A binder at this site had to satisfy two kinds of chemistry at once. One part of the surface offered arginines, a tyrosine and exposed backbone, polar groups that are costly to bury without partners. Another mixed leucine and valine with threonine, histidine and aspartate, largely in loops. The target was an STY4528 family pathogenicity island replication protein from Pseudomonadota, possibly a single domain of it, and the binder was a 78-residue minibinder.

Target sequence: MADHHTRHNPLGQDALFTTPASLMLDARLTPLERNGWQVLRMLRSAEGISPLASLGQLRRYLTSTPLGQRAGYETARRVLVVLRLTGWISLVGQQRDPLTGHVLSELYQVHESALHFQQACALDASLPALLQGSIGHENNQVDRVAVHIQETLAQAPEAASITTHD

Starting binder sequence: SGDDAGLTGAQRKRKRDKENRYMEAKEDLKAEMYAAARKYMDEEGPGASEAEKEKARKAILKWYRKEQKKLKAKFDAE

Predicted complex (target, then binder):
């Protein structure tokens, strides 16, 4: 048990971690997004970064049926989009293959509380484009969350103050 | 996906299952490409010039693009 420092096992022996109460209470999330947060938290390294090699990796932990098949790729993608938009995770980098340059893993930070959108943008450079691409999204759940965030930003005096100070 | 209007529940499931199989096959192909790249770097890379690495890179990516086209054609024909 003392050698856990060198092991990067998502489900390591007797692994325990806390889940913030605010994650459970956030009305913008379904239970599946909350589960997605927990999966990414489980994958977090000692350095505080959660690597995700593929949606295939994520989707096998996201099922709504006991002993059931893995979630679909669309479902896994939705979970990541909603978690990013709501500030529960941030896409902070990529690990690339040194020969081909192709992305091996996307690198996430997993937050203990939901970041405000502008705070999340400082970590997740593509987040503004993600928000714009999510408004009117064919998946109604993604669209609903994106519209809510856009409306919240439109009402915030701090957002206007920040943009003029730049 | 985009337009599910007019599809039955069984038709929607078939469409999603096909999309999932295609996505999984694409991920498997990418893993093959990565495995090939890592194998080259482990076996030849320590003694390889930058020109030799670039030649290997081009060969691997040419193979990968060819396989991507085959995969798309296979799933388009279903």
């Amino acid at each position: 048990m003392a050698d856990h420092h060198t092991r990067h096992n998502p489900l390591g022996q007797d692994a325990l971690f806390t889940t913030p109460a605010s994650l459970m209470l956030d009305a913008r999330l379904t239970p599946l997004e909350r589960n997605g947060w927990q999966v990414l938290r489980m994958l977090r390294s000692a350095e505080g970064i959660s690597p995700l090699a593929s949606l295939g990796q994520l989707r096998r932990y996201l099922t709504s049926t006991p002993l059931g098949q893995r979630a679909g790729y669309e479902t896994a993608r939705r979970v990541l989009v909603v978690l990013r938009l709501t500030g529960w995770i941030s896409l902070v980098g990529q690990q690339r293959d040194p020969l081909t340059g192709h992305v091996l893993s996307e690198l996430y930070q997993v937050h203990e509380s939901a970041l405000h959108f502008q705070q999340a943008c400082a970590l997740d450079a593509s987040l503004p484009a993600l928000l714009q691409g999510s408004i009117g999204h064919e998946n109604n759940q993604v669209d609903r969350v994106a519209v809510h965030i856009q409306e919240t930003l439109a009402q915030a005096p701090e957002a206007a103050s920040i943009t003029t100070h730049d | 996906s985009g337009d599910d209007a007019g599809l039955t529940g069984a038709q929607r499931k078939r469409k999603r299952d096909k999309e999932n199989r295609y996505m999984e096959a694409k991920e498997d192909l990418k893993a093959e490409m990565y495995a090939a790249a890592r194998k080259y770097m482990d076996e030849e890379g320590p003694g390889a010039s930058e020109a030799e690495k670039e030649k290997a890179r081009k060969a691997i990516l040419k193979w990968y693009r060819k396989e991507q086209k085959k995969l798309k054609a296979k799933f388009d024909a279903e």

All structures and effects described here were predicted by computer and judged at the binding interface, not measured. The binder approached the target with two helices. Each trial edited the parent sequence, meaning the best design up to that point.

The first trial, Y40→W, left the modelled interface essentially unchanged. This tyrosine on the binder's first helix only grazed target L99, and tryptophan did the same. The larger ring found no additional surface to cover, and the edit was not kept.

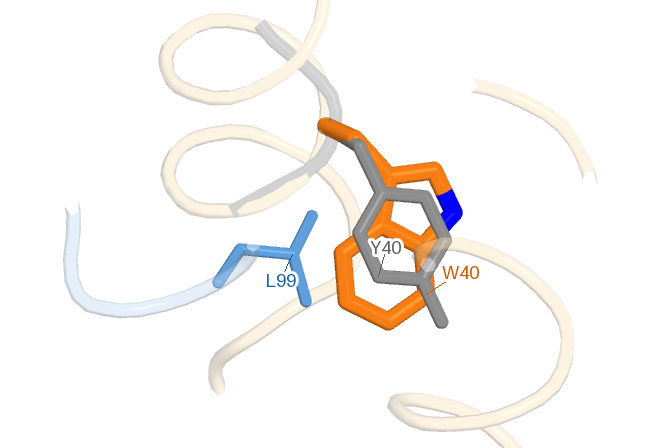
Y40→W beside target L99, with the old side chain in gray, the new one in orange and target residues in blue. These views use one predicted model apiece and draw its polar contacts as dashes; a bond that most other predictions lack is treated as absent in the text.

With K30→E, predicted affinity held about level. The lysine, also on the first helix, had donated a hydrogen bond to the backbone of target V103, whereas glutamate merely brushed target H102 and V103. Since even charge reversal was tolerated, that bond probably contributed little. The parent sequence kept its lysine.

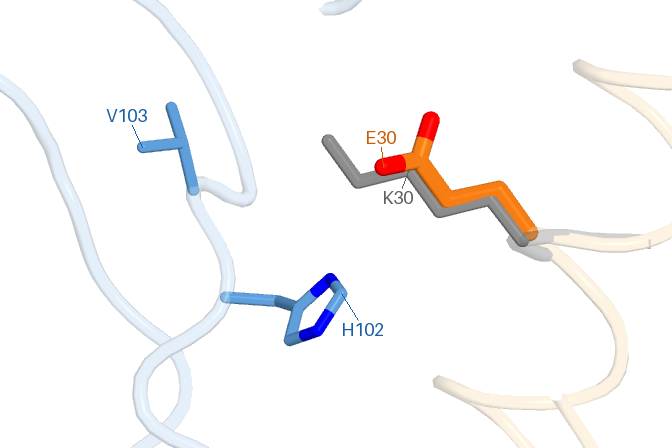
K30→E near target H102 and V103.

E27→V made the modelled interface deteriorate sharply. From the first helix, the glutamate had rested against target S54 and Y73 while hydrogen bonding to Y73 and to the backbone of G56. With valine, the binder could not be placed with confidence. A short, nonpolar side chain cannot accept those bonds, which likely explained the loss.

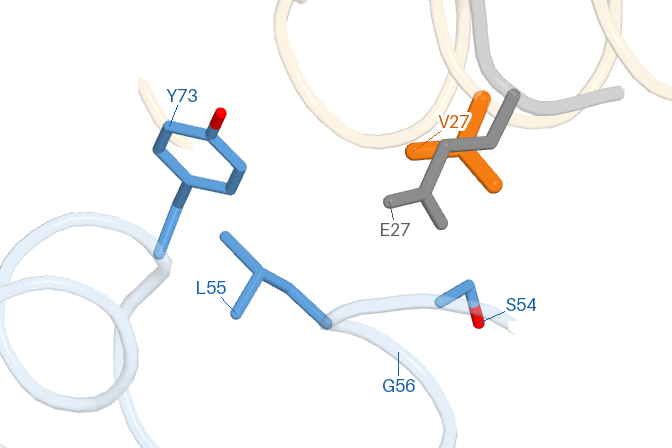
E27→V among target S54, L55, G56 and Y73.

Predicted affinity also decreased steeply with L61→F. This leucine on the second helix had fitted against target T100 and H102, and the variant yielded no reliable complex. Phenylalanine is hydrophobic too, so the trouble may have been the size and rigidity of its ring against that loop.

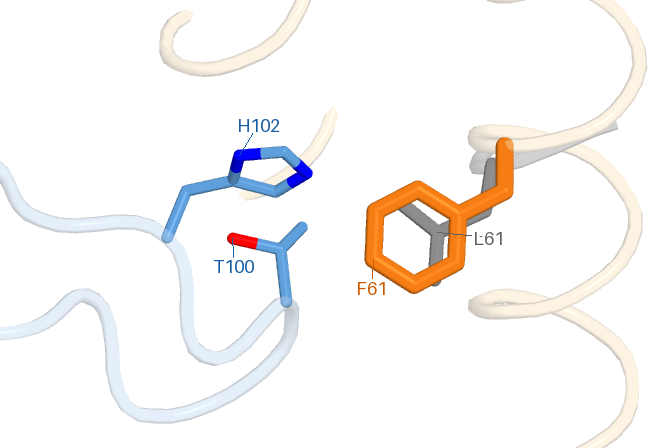
L61→F next to target T100 and H102.

The trial of G2→R/E27→S brought a large deterioration of the modelled interface. Binder G2 lay in a loop with no lasting target contact, while serine at 27 was probably too short to reach the glutamate's partners. No dependable binding position emerged. The valine result made position 27 the likelier cause, although the edits were not separated.

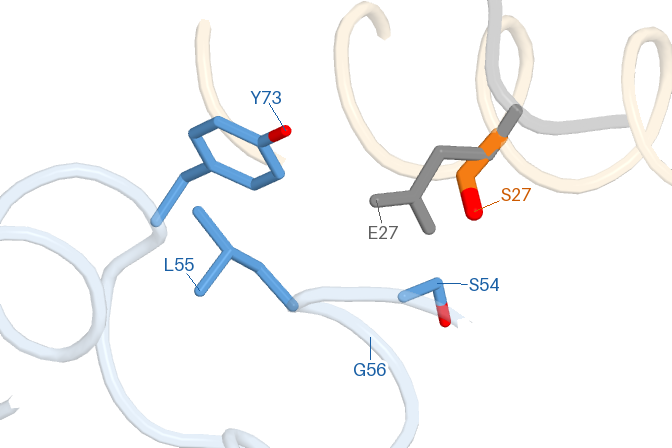
E27→S with target S54, L55, G56 and Y73.

For N20→R, predicted affinity fell a long way. The asparagine, on the first helix, had touched target Y73 and hydrogen bonded to its backbone. Arginine left the binder's placement uncertain. It may have been too long to reproduce that close bond, and it added positive charge in the neighbourhood of target R59.

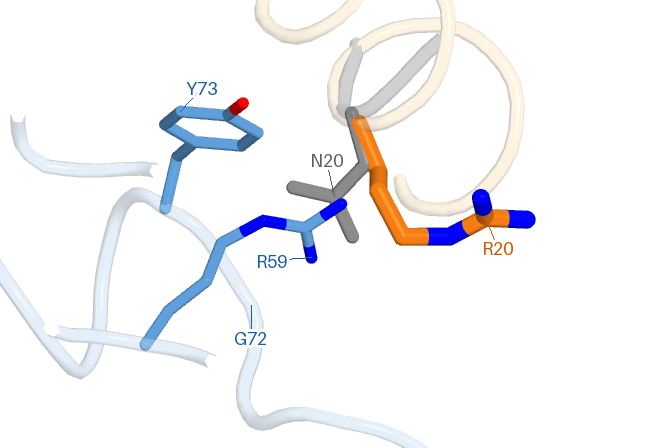
N20→R, laid onto the earlier design's pose, with target R59, G72 and Y73.

Under E27→L/Y64→L, the modelled interface deteriorated severely. Leucine at 27 offered no hydrogen bonding groups to target G56 or Y73, and leucine at 64 removed a second-helix ring that had leaned on target H102. With no trustworthy complex to inspect, the loss could not be divided between the two.

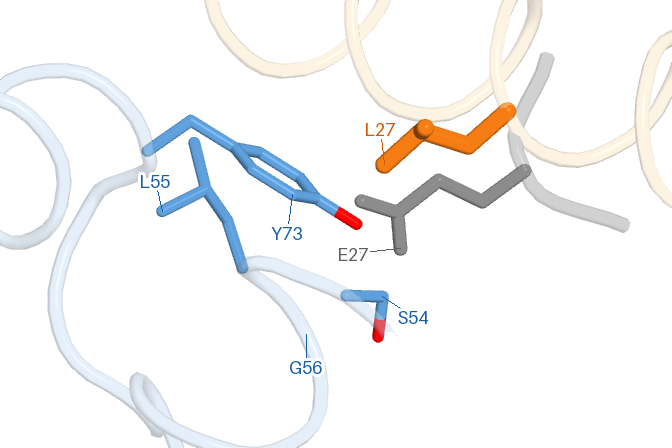
E27→L facing target S54, L55, G56 and Y73.

Y64→F on its own made no appreciable difference to predicted affinity. Phenylalanine lay against target H102 just as tyrosine had, suggesting that the hydroxyl was dispensable. The parent sequence stayed as it was.

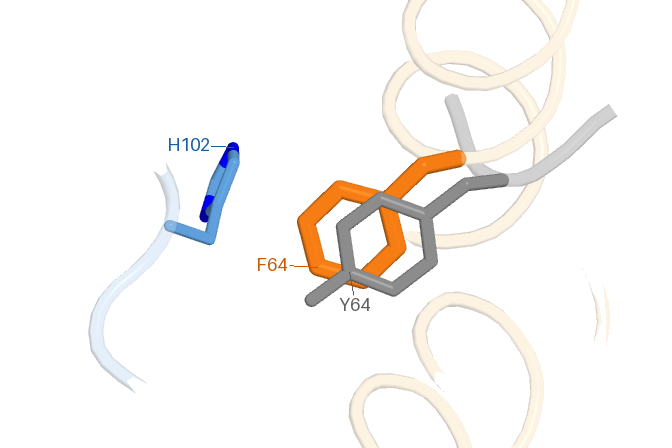
Y64→F alongside target H102.

A37→G caused a large decrease in predicted affinity. The alanine's methyl group, on the first helix, had sat against target L99. Glycine made only glancing contact with target D97 and L99, and binder M33 lost its contact with target T100. Removing the methyl probably left a gap in the packing, and glycine's flexibility may also have loosened the helix.

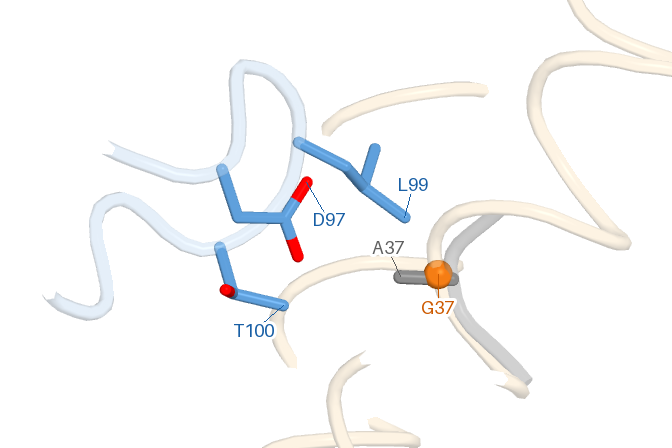
A37→G near target D97, L99 and T100.

With Y34→R/R57→K, the modelled interface improved. On the first helix, arginine at 34 preserved the tyrosine's contact with target L104, a strand residue, and added a hydrogen bond to its backbone. On the second helix, lysine at 57 lay against target L99 and T100 as arginine had. The new bond was a plausible contributor, but neither edit was tested alone. Both entered the parent sequence, in which binder E27 also hydrogen bonded to the backbone of target L55.

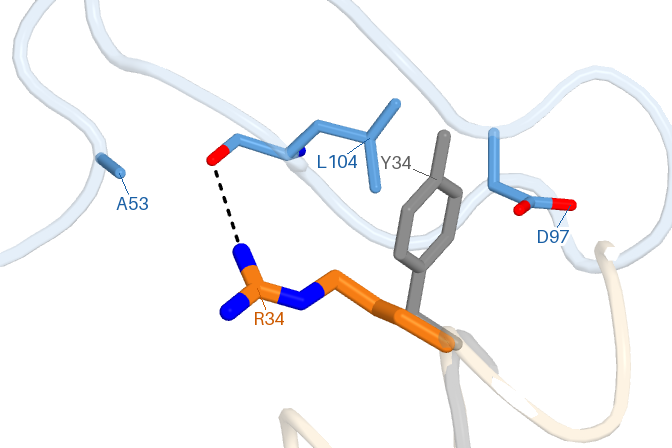
Y34→R with target A53, D97 and L104.

E50→D/K55→R left predicted affinity much where it had been. Both binder positions were on the second helix, and neither had a persistent target contact before or after. These swaps preserved charge away from the interface and were not carried forward.

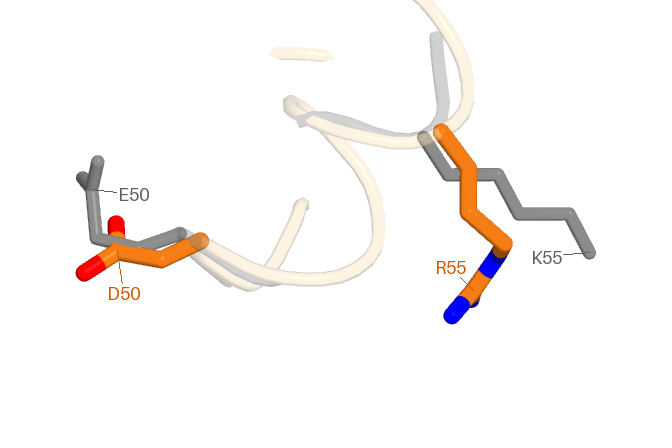
E50→D/K55→R, with no target residue close enough to be drawn.

The modelled interface deteriorated greatly in the trial of E27→Y/K30→F. Bulky rings replaced both the glutamate that bonded to target L55, G56 and Y73 and the lysine that bonded to target V103, and no credible complex was obtained. Position 30 had tolerated glutamate, which cast suspicion on 27, but that did not show it could accommodate phenylalanine.

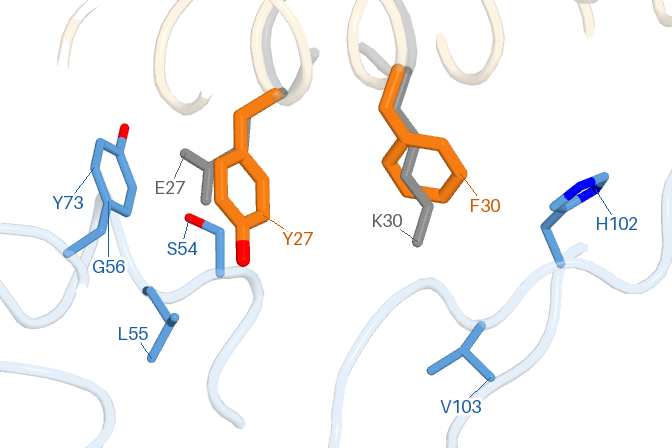
E27→Y/K30→F with target S54, L55, G56, Y73, H102 and V103.

E27→Q/L61→Y decreased predicted affinity by a wide margin, and the binder's position could not be established. Glutamine retains glutamate's shape but loses the charge and turns one hydrogen bond acceptor into a donor, perhaps a poor match for backbone NH groups. However, tyrosine at 61 put a ring beside target T100 and H102, where phenylalanine alone had been very costly. Glutamine's own effect therefore remained unknown.

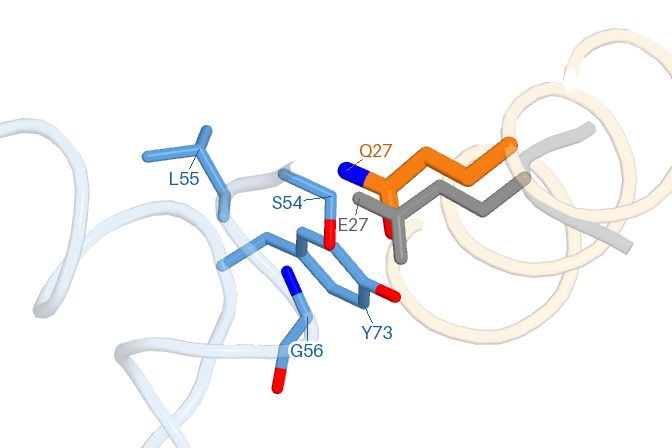
E27→Q, laid onto the earlier design's pose, with target S54, L55, G56 and Y73.

A steep drop in predicted affinity followed E27→K/K53→I. Binder K53, on the second helix, had only skimmed target L99, whereas lysine at 27 substituted a positive donor for a negative acceptor in a hydrogen bond network. The variant had no well-defined placement. Charge reversal was the more probable cause, though it was not isolated.

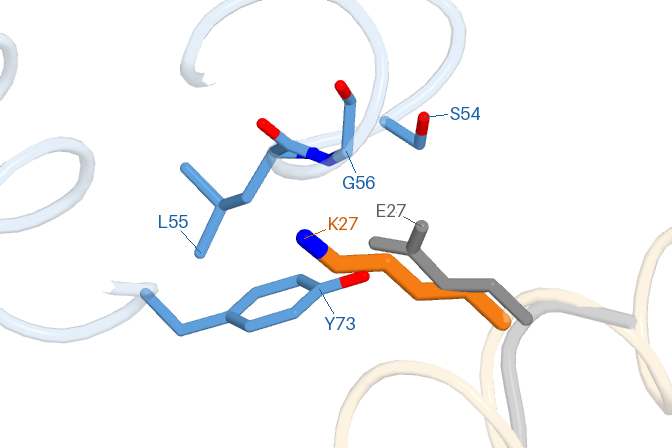
E27→K, laid onto the earlier design's pose, with target S54, L55, G56 and Y73.

After E19→R, the modelled interface was about as good as before. This first-helix glutamate had been close to the like-charged target E74. Arginine removed that pairing but formed no stable contact of its own, and binder E27 lost its bond to the backbone of target L55. Relieving the apparent repulsion brought no net benefit, so the edit was dropped.

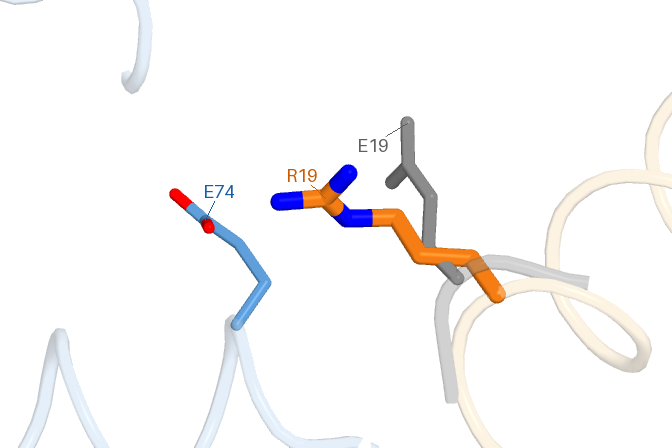
E19→R near target E74.

N20→S/K53→R produced a large deterioration of the modelled interface. Serine still touched target Y73 but no longer bonded to its backbone, and arginine at binder position 53 stayed at the fringe of target L99. The bond from binder E27 to target L55 also disappeared, but it had done so in the preceding trial without net cost. Together with the N20→R result, this pointed to the asparagine's backbone bond, without proving it.

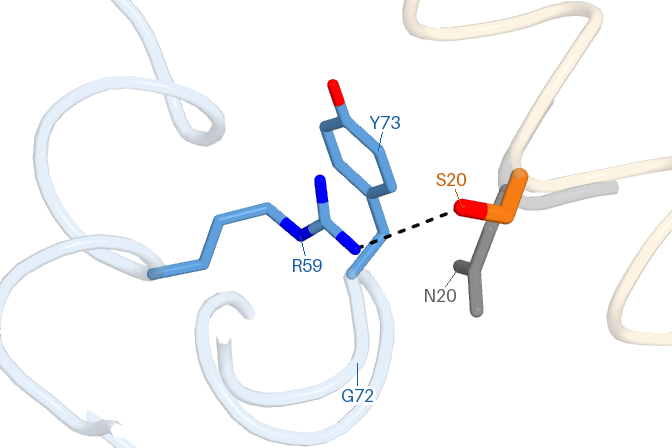
N20→S with target R59, G72 and Y73.

Predicted affinity decreased with K57→I. The lysine had lain along target L99 and T100, which isoleucine scarcely reached. Elsewhere, binder E27 lost its contact with target S54 and its bond to L55, and binder R34 lost its bond to target L104. The long, flexible chain shared by lysine and arginine seemed to suit this spot better than a shorter, branched one.

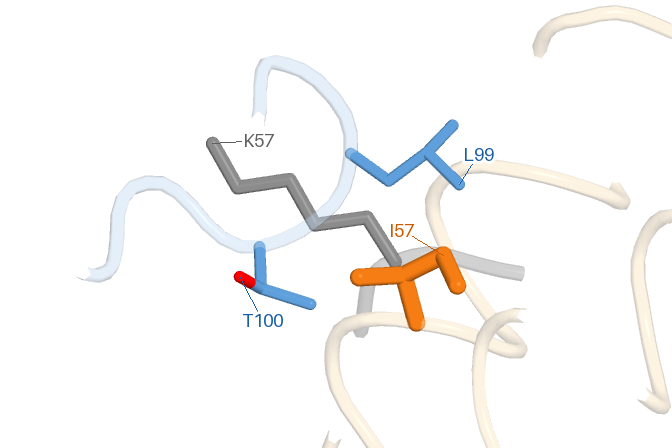
K57→I beside target L99 and T100.

R34→L increased predicted affinity. Leucine gave up the hydrogen bond to the backbone of target L104, but still nestled against that residue and gained contact with target D97. The bond was thus not required. A compact aliphatic group may simply have fitted better than tyrosine or arginine, without the cost of partly burying a polar tip. The edit was kept.

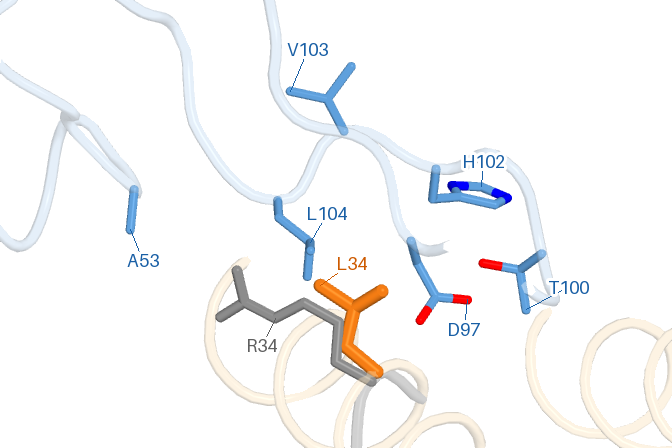
R34→L among target A53, D97, T100, H102, V103 and L104.

This variant was the best design overall, differing from the start by Y34→L/R57→K. Its modelled interface was much improved over the starting one and was predicted with confidence.

Final binder sequence: SGDDAGLTGAQRKRKRDKENRYMEAKEDLKAEMLAAARKYMDEEGPGASEAEKEKAKKAILKWYRKEQKKLKAKFDAE

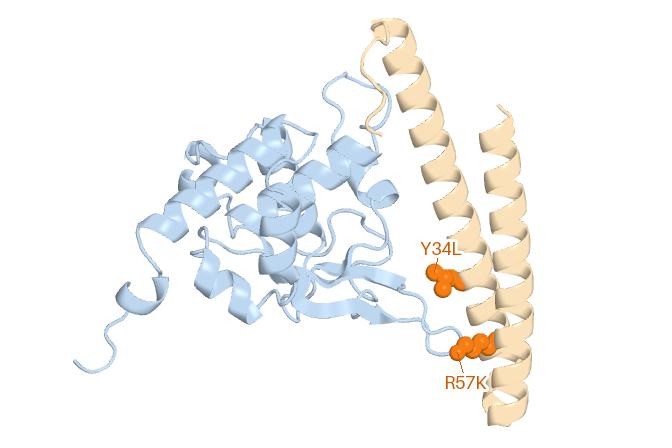
The whole final complex, with the target in pale blue, the binder in pale orange and side chains that differ from the start as orange spheres.

Taken together, the predictions favored precise polar partners around target Y73. Binder E27 bonded to that tyrosine and to the backbone of target L55 and G56, and every variant lacking it fared far worse, though only valine was tested alone. Binder N20 supplied a short amide for the backbone of Y73. Binder M23 and E24 also lay against Y73, with E24 forming salt bridges to target R59 and R70, but neither was varied.

Along target D97 to L104, the predictions favored closely fitted packing: leucine at binder position 34, alanine at 37, a long, flexible side chain at 57 and leucine at 61. Binder M33 and M41, both untested, completed that surface. The changes to avoid were replacing E27 or N20, putting glycine at 37, isoleucine at 57 or an aromatic ring at 61. The substitutions tolerated at binder positions 19, 30, 40, 50, 55 and 64 offered no predicted gain.